A protein surface that mixes charged and nonpolar side chains sets a binder two tasks at once: to cover the nonpolar atoms closely, and to offer partners to the polar groups that lose their water. The target here is [ribosomal protein bS18]-alanine N-acetyltransferase from a Marinimicrobia bacterium, and the binder is a 112-residue nanobody.

Target sequence: MIIRIGSINDLNQIYQIEQLCFLGSPWPLKMIQQELLDKNDRKTWIIESDKIIVGYCMVRLVPKEIHLINMAVIPSQQKMGIGQKLLNHFLDNTPPKTSVFLEVKRSNFPAINLYLNTGFEEIAVHEKYYSDGEDAIVMCLKI

Starting nanobody: EVQLVESGGGLVQAGGSLRLSCVASGITIKNRTVAWYRQPPGNERDWVATIKKGKTYYADSVKGRFTVSRDNAKNTLYLQMNSLEPEDTATYYCWDFLESIWGQGTLVTVSS

Predicted complex (target, then binder):
Amino acid sequence: MIIRIGSINDLNQIYQIEQLCFLGSPWPLKMIQQELLDKNDRKTWIIESDKIIVGYCMVRLVPKEIHLINMAVIPSQQKMGIGQKLLNHFLDNTPPKTSVFLEVKRSNFPAINLYLNTGFEEIAVHEKYYSDGEDAIVMCLKI
Amino acid sequence: EVQLVESGGGLVQAGGSLRLSCVASGITIKNRTVAWYRQPPGNERDWVATIKKGKTYYADSVKGRFTVSRDNAKNTLYLQMNSLEPEDTATYYCWDFLESIWGQGTLVTVSS
Repeated sequence: MIIRIGSINDLNQIYQIEQLCFLGSPWPLKMIQQELLDKNDRKTWIIESDKIIVGYCMVRLVPKEIHLINMAVIPSQQKMGIGQKLLNHFLDNTPPKTSVFLEVKRSNFPAINLYLNTGFEEIAVHEKYYSDGEDAIVMCLKI
Repeated sequence: EVQLVESGGGLVQAGGSLRLSCVASGITIKNRTVAWYRQPPGNERDWVATIKKGKTYYADSVKGRFTVSRDNAKNTLYLQMNSLEPEDTATYYCWDFLESIWGQGTLVTVSS
């Protein structure tokens, strides 16, 4: 498996994965496109096998902070350590003394456990954050 | 290949000034988020300054003394350091967010 930085050429594969992973609340195509086109304060990490994208994470940089704003692994590759590998690669390429923030659905126990095992801590709850009315858990890791 | 090469470091008396340069190749630094970090002897790299979309950001310890700027024609990032203090002694690195790459570093020594 290869981890690389994504580009606009990856738009269609990422959009297909988004639809598979986030039933009922996927990001619109235009939103994904914006994350891939404007690269001056944002970046997408991609993990692929044989030129097939199996996961991605999207991050934005604010001075001293990085926000993990979207992360997905295709369902057939879940529980194979791909999410952990992708997250570790992103964190290893982040300067020391950087705070990393994310939001995750309260009901997404696999993702929450992944983030807890990585060293993220819950710091807040945003009530009714998602379009389906579910709360978001806000988590932070200080590198 | 993408490379960042820092230069302009050296020995300087407290209260003095230096200008560091970071020449980029393999990328165009125009409109990129690029930053200066420093690593004091025996310590981790600390953030110094960032330039992003024409805006500049500084660590509290250097605010008012250091200025980051960019010359797009020379594909070069600059760090102007004034009123230098012995605590500014470090190896200075430039860093590109998108490629997640560092330069080799340039040593600045500030003597009392």

Nothing here is measured: every structure is predicted, and every effect on binding is a computed judgment of that modelled interface. Numbering runs sequentially along each chain and follows no antibody scheme. Each variant is built on the incumbent, the best design so far. The starting nanobody cannot be placed reliably on the target, so its residues have no contacts to report.

The first variant changes S to I at position 100, in the binder's CDR3 loop. It ranks worse than the start. A branched hydrocarbon takes the place of a small hydroxyl side chain, but the placement stays uncertain and offers no structural explanation.

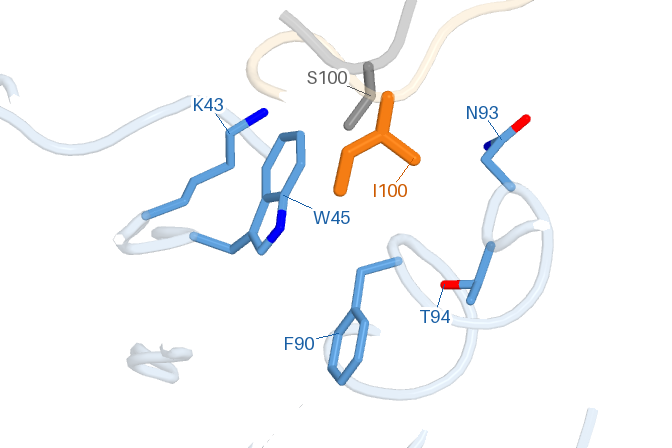
S to I at position 100, with the old side chain in gray, the new one in orange, and target residues including K43, W45 and N93 in blue. Each close-up shows one of several predicted models, with close polar atoms joined by dashes; the text counts only contacts that most of the models share.

The next variant pairs E to F at position 99 with S to D at position 100. It is predicted to bind worse. Adding a ring and moving the negative charge one place along CDR3 yields no dependable pose, and the two effects cannot be separated.

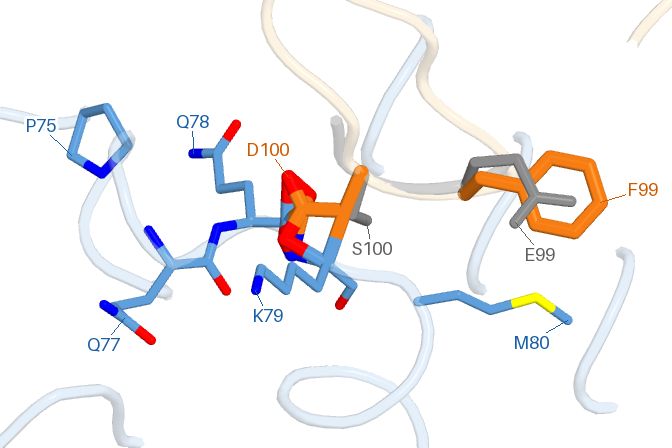
E to F at position 99 and S to D at position 100, with target Q77, Q78 and K79, the old binder overlaid on the new pose.

Also in CDR3, F to E at position 97 comes with E to M at position 99. The pair is expected to reduce affinity. The loop loses an aromatic ring and its acid shifts, with the binding geometry still unresolved.

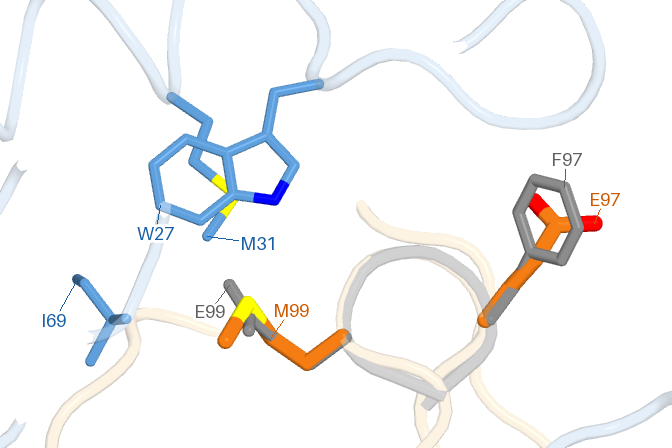
F to E at position 97 and E to M at position 99, with target W27, M31 and I69, the old binder overlaid on the new pose.

R to Q at position 32 removes a charge from CDR1, while W to M at position 95 trades a large CDR3 ring system for a flexible chain. Together they rank worse, and no trustworthy contacts show which is responsible.

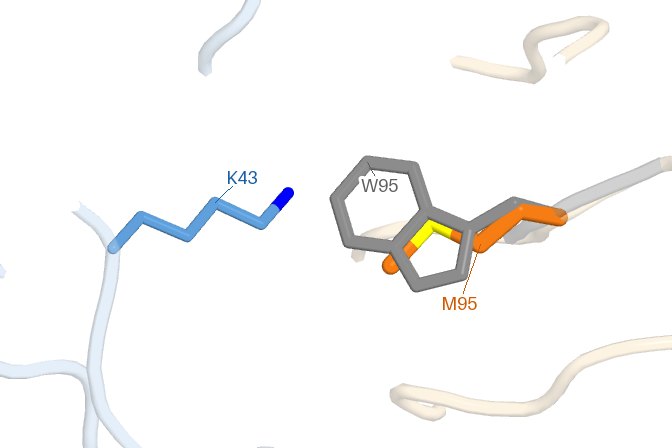
W to M at position 95, with target K43, the old binder overlaid on the new pose.

F to L at position 97 keeps that side chain nonpolar but removes its ring. The variant is predicted to bind worse. It has no settled pose either, though the result hints that nonpolar character alone is insufficient here.

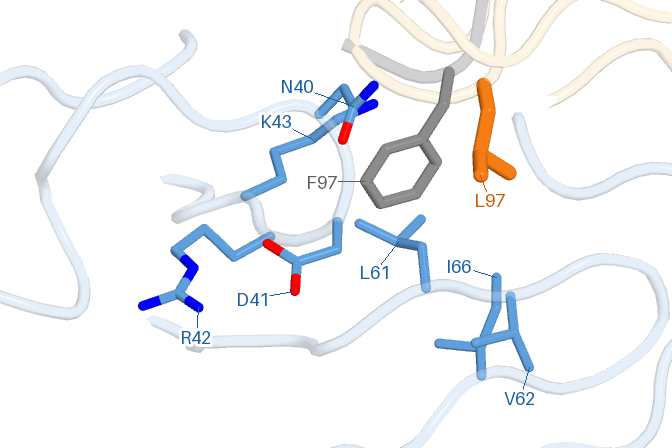
F to L at position 97, with target D41, R42, K43 and L61.

W to I at position 95 substitutes a compact aliphatic group for the indole. This ranks worse, again without a reliable placement. Both variants lacking this tryptophan fall behind, which may reflect a need for its broad surface.

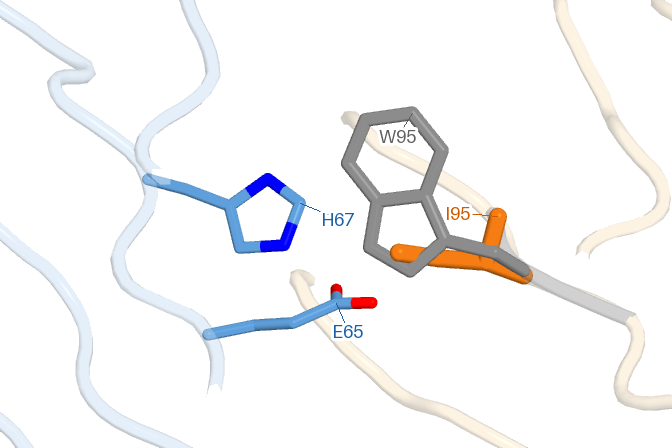
W to I at position 95, with target E65 and H67, the old binder overlaid on the new pose.

K to R at position 52, in CDR2, is combined with F to G at position 97. Predicted binding is worse, and the start remains the incumbent. One replacement preserves a charge and the other deletes a side chain, but the pose is undetermined and neither can be singled out.

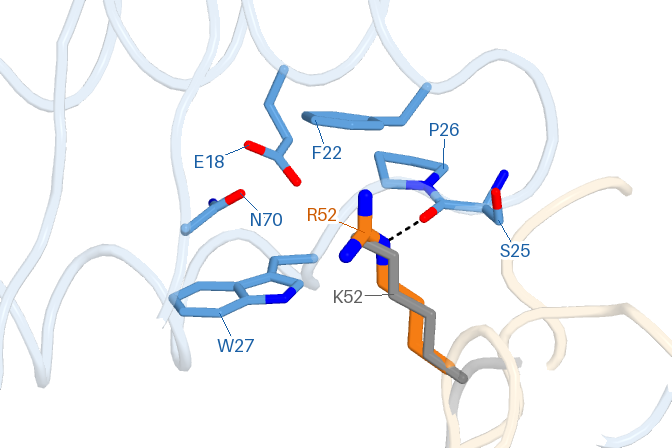
K to R at position 52, with target E18, F22 and W27, the old binder overlaid on the new pose.

Y to E at position 57 exchanges an aromatic CDR2 residue for an acid. The variant ranks better and becomes the incumbent. The nanobody now has a credible pose, in which its E57 rests against target P63. Proline offers no charge for glutamate to pair with, so this contact alone does not explain the gain.

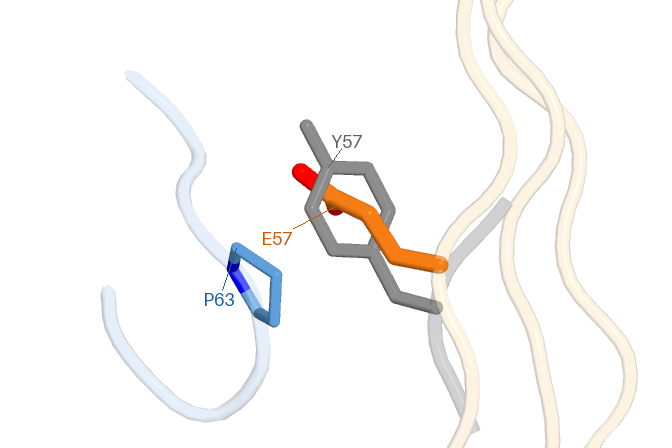
Y to E at position 57, with target P63.

With E57 carried forward, the next replacement is S to V at position 100. In the incumbent, this serine hydrogen-bonds to target K43 and lies against target W45. The variant ranks far worse, and it can no longer be placed with confidence. Valine is bulkier and has no hydroxyl, which suggests that the spot needs a small hydrogen-bonding side chain.

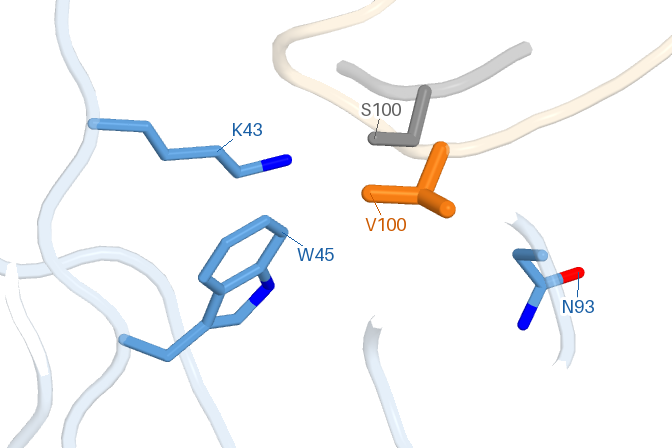
S to V at position 100, with target K43, W45 and N93.

L to F at position 98 alters a CDR3 residue that leans on target K39. The modelled interface improves, and F98 is kept. The ring retains K39 and also reaches target I5 and K43. Elsewhere, binder T33 gains backbone hydrogen bonds with target N40, while binder D46 and W47 lose contact with target K97 and P63, respectively. Lysine has a long hydrocarbon stem beneath its charge, and the larger ring probably covers these stems and the isoleucine more fully than leucine can.

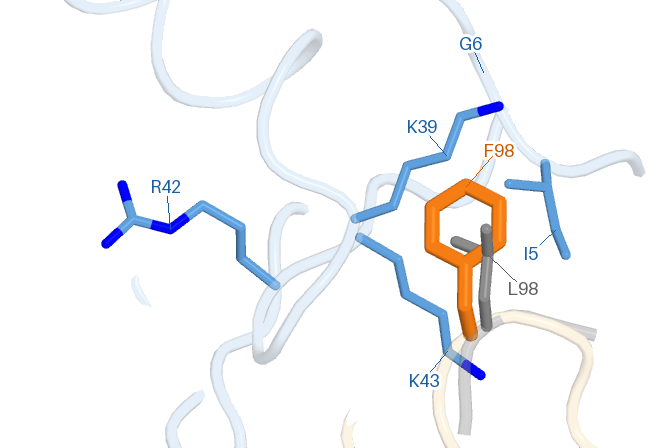
L to F at position 98, with target I5, K39 and K43.

F to D at position 97 replaces a residue that sits against target D41, R42, K43 and L61 and hydrogen-bonds to K43 through its backbone. The change is expected to reduce affinity greatly, and no reliable pose survives. Aspartate would give up the packing and bring a negative charge near target D41. Since variants with leucine, glutamate or glycine here also rank lower, the last two alongside other replacements, the aromatic ring itself seems to matter.

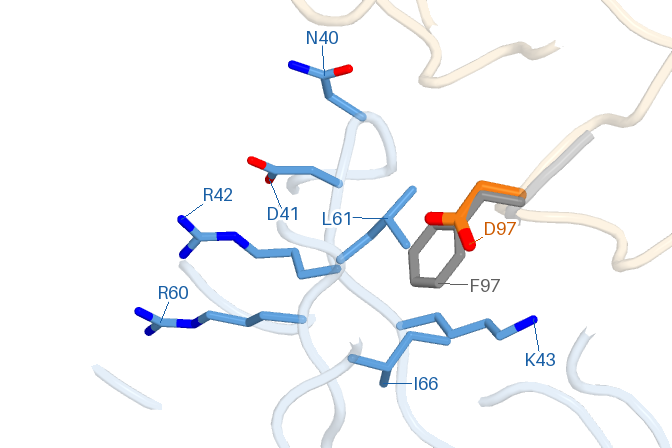
F to D at position 97, with target D41, R42, K43 and L61, the variant overlaid on the earlier design's pose.

In CDR1 comes T to I at position 33. The threonine hydrogen-bonds to target N40 through both backbone and side chain, and touches target L61. The variant is predicted to bind worse. Isoleucine contacts target N40, D41 and L61, and binder K53 now meets N40, but the hydrogen bonds from position 33 are gone. The cost may come from added bulk against this polar loop, from the lost bonds, or from both.

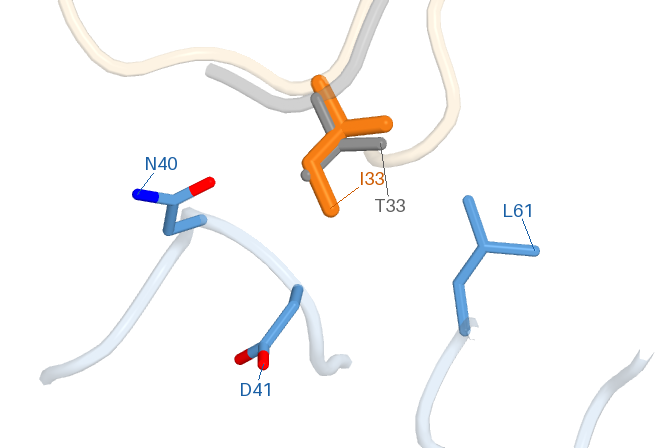
T to I at position 33, with target N40, D41 and L61.

K to L at position 52 replaces a lysine that forms a salt bridge with target D41. This variant ranks far better and takes over as the incumbent. Leucine fits against target D41 and P63. Around it, binder W47 regains target P63, binder K53 contacts D41, and the backbone of binder N31 bonds to target N40, although binder T33 gives up a backbone bond to that residue. Surface salt bridges often yield little, because both charges must shed water to pair. A nonpolar side chain plausibly suits the neighboring proline better and lets the surrounding residues settle closer.

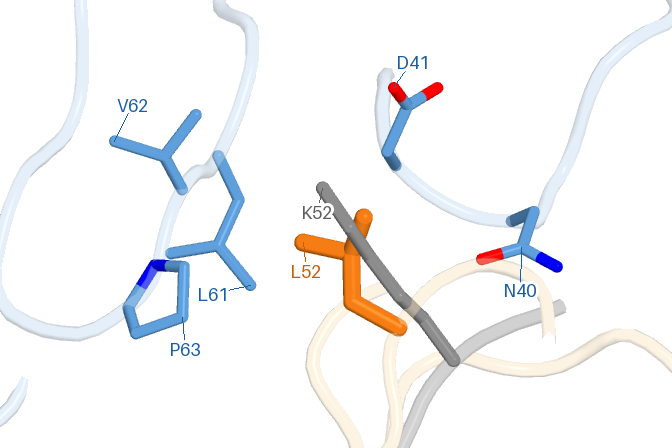
K to L at position 52, with target D41, L61, V62 and P63.

On the incumbent carrying L52, E57 and F98, S to D at position 100 is tried alone. The serine now hydrogen-bonds to target K43 and the backbone of target N93, and nestles against target W45 and N93. The modelled interface deteriorates sharply. Aspartate keeps only a packing contact with N93, and binder F98 loses a backbone hydrogen bond to K43. No salt bridge forms, despite the nearby lysine. Serine is small and can donate a hydrogen bond, a combination that aspartate, valine and isoleucine side chains all lack, and this probably accounts for the preference.

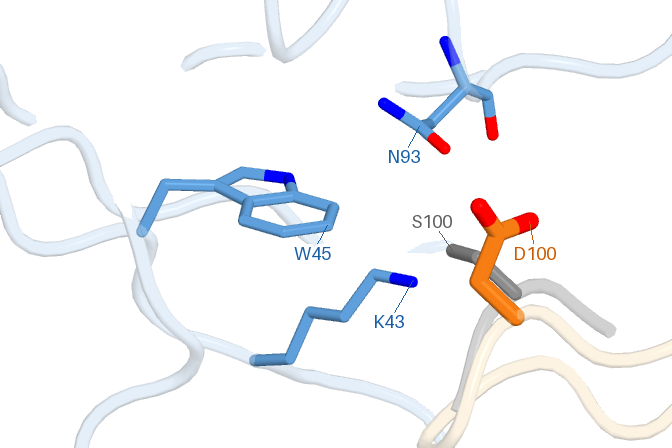
S to D at position 100, with target K43, W45 and N93.

Another variant combines T to A at position 33 with T to I at position 50. Binder T33 hydrogen-bonds to target N40 and touches target L61, while T50, in CDR2, lies against target P63. The pair is expected to enhance affinity, and both replacements are carried forward. The new side chains make only glancing contact with the target, A33 at N40 and L61, and I50 at L61 and P63. Binder framework residues E44 and D46 now reach target P96 and K97, respectively, and the backbone of binder K53 bonds to N40, while binder S100 loses its bond to the target N93 backbone. The gain may reflect a small shift in how the nanobody sits, and neither replacement can claim it alone. The hydroxyl at position 33 is dispensable in this setting, making bulk the likelier problem with isoleucine there.

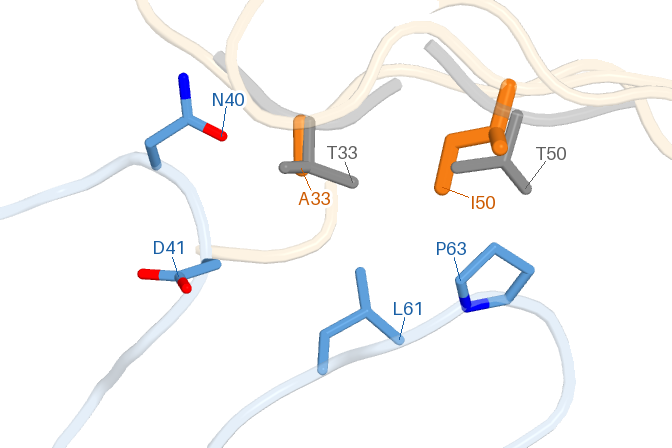
T to A at position 33 and T to I at position 50, with target N40, L61 and P63.

N to Q at position 31 lengthens a CDR1 residue whose backbone hydrogen-bonds to target N40. Predicted binding is essentially unchanged, so the incumbent keeps its asparagine. Glutamine only grazes target K39 and N40, while binder F97 picks up target V59. These small changes may offset one another.

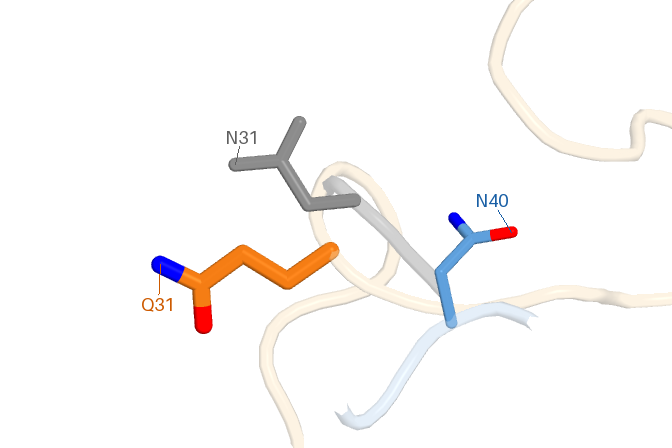
N to Q at position 31, with target N40.

The best design overall carries T to A at position 33, T to I at position 50, K to L at position 52, Y to E at position 57 and L to F at position 98. It ranks far better than the start, and its interface is predicted with confidence.

Final nanobody: EVQLVESGGGLVQAGGSLRLSCVASGITIKNRAVAWYRQPPGNERDWVAIILKGKTEYADSVKGRFTVSRDNAKNTLYLQMNSLEPEDTATYYCWDFFESIWGQGTLVTVSS

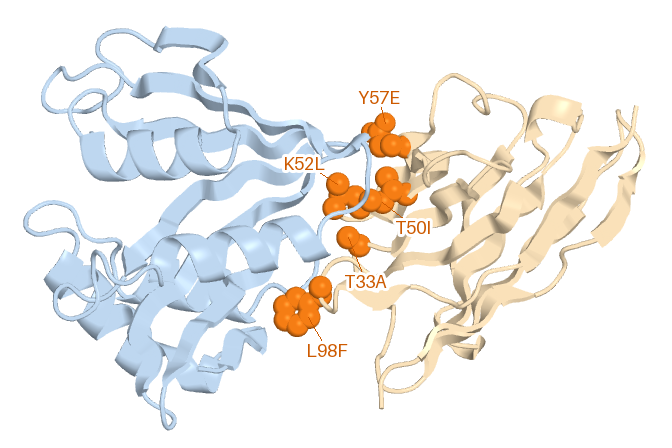
The whole final complex, with the target in pale blue, the binder in pale orange, and side chains that differ from the start as orange spheres.

Against this target, the predictions favor an aromatic CDR3 with a small polar anchor. Binder F97 covers target D41, R42, K43 and L61, binder F98 covers target I5, K39 and K43, and binder W95 lies on target L61 and P95. Position 100 does best as serine, bonded to target K43 beside target W45.

In CDR2, they favor leucine at position 52, against target D41 and the nonpolar run of L61, V62 and P63, and glutamate over tyrosine at position 57, for reasons the contacts leave open. Binder K53 supplies salt bridges to target D38 and D41, and the backbones of binder N31 and K53 hold target N40. Alanine at position 33 and isoleucine at position 50 are supported only as a pair. The framework contributes too: binder Y37, E44, R45 and W102 cover target P95 and P96, binder W47 meets target P63 and K64, and binder D46 pairs with target K97.

The predictions disfavor removing the rings at binder positions 95 and 97, placing a branched or acidic side chain at position 100, and enlarging position 33 to isoleucine. They also caution against choosing a residue only because an opposite charge lies nearby, since close packing at position 52 and a small hydroxyl at position 100 both outrank the charged alternatives.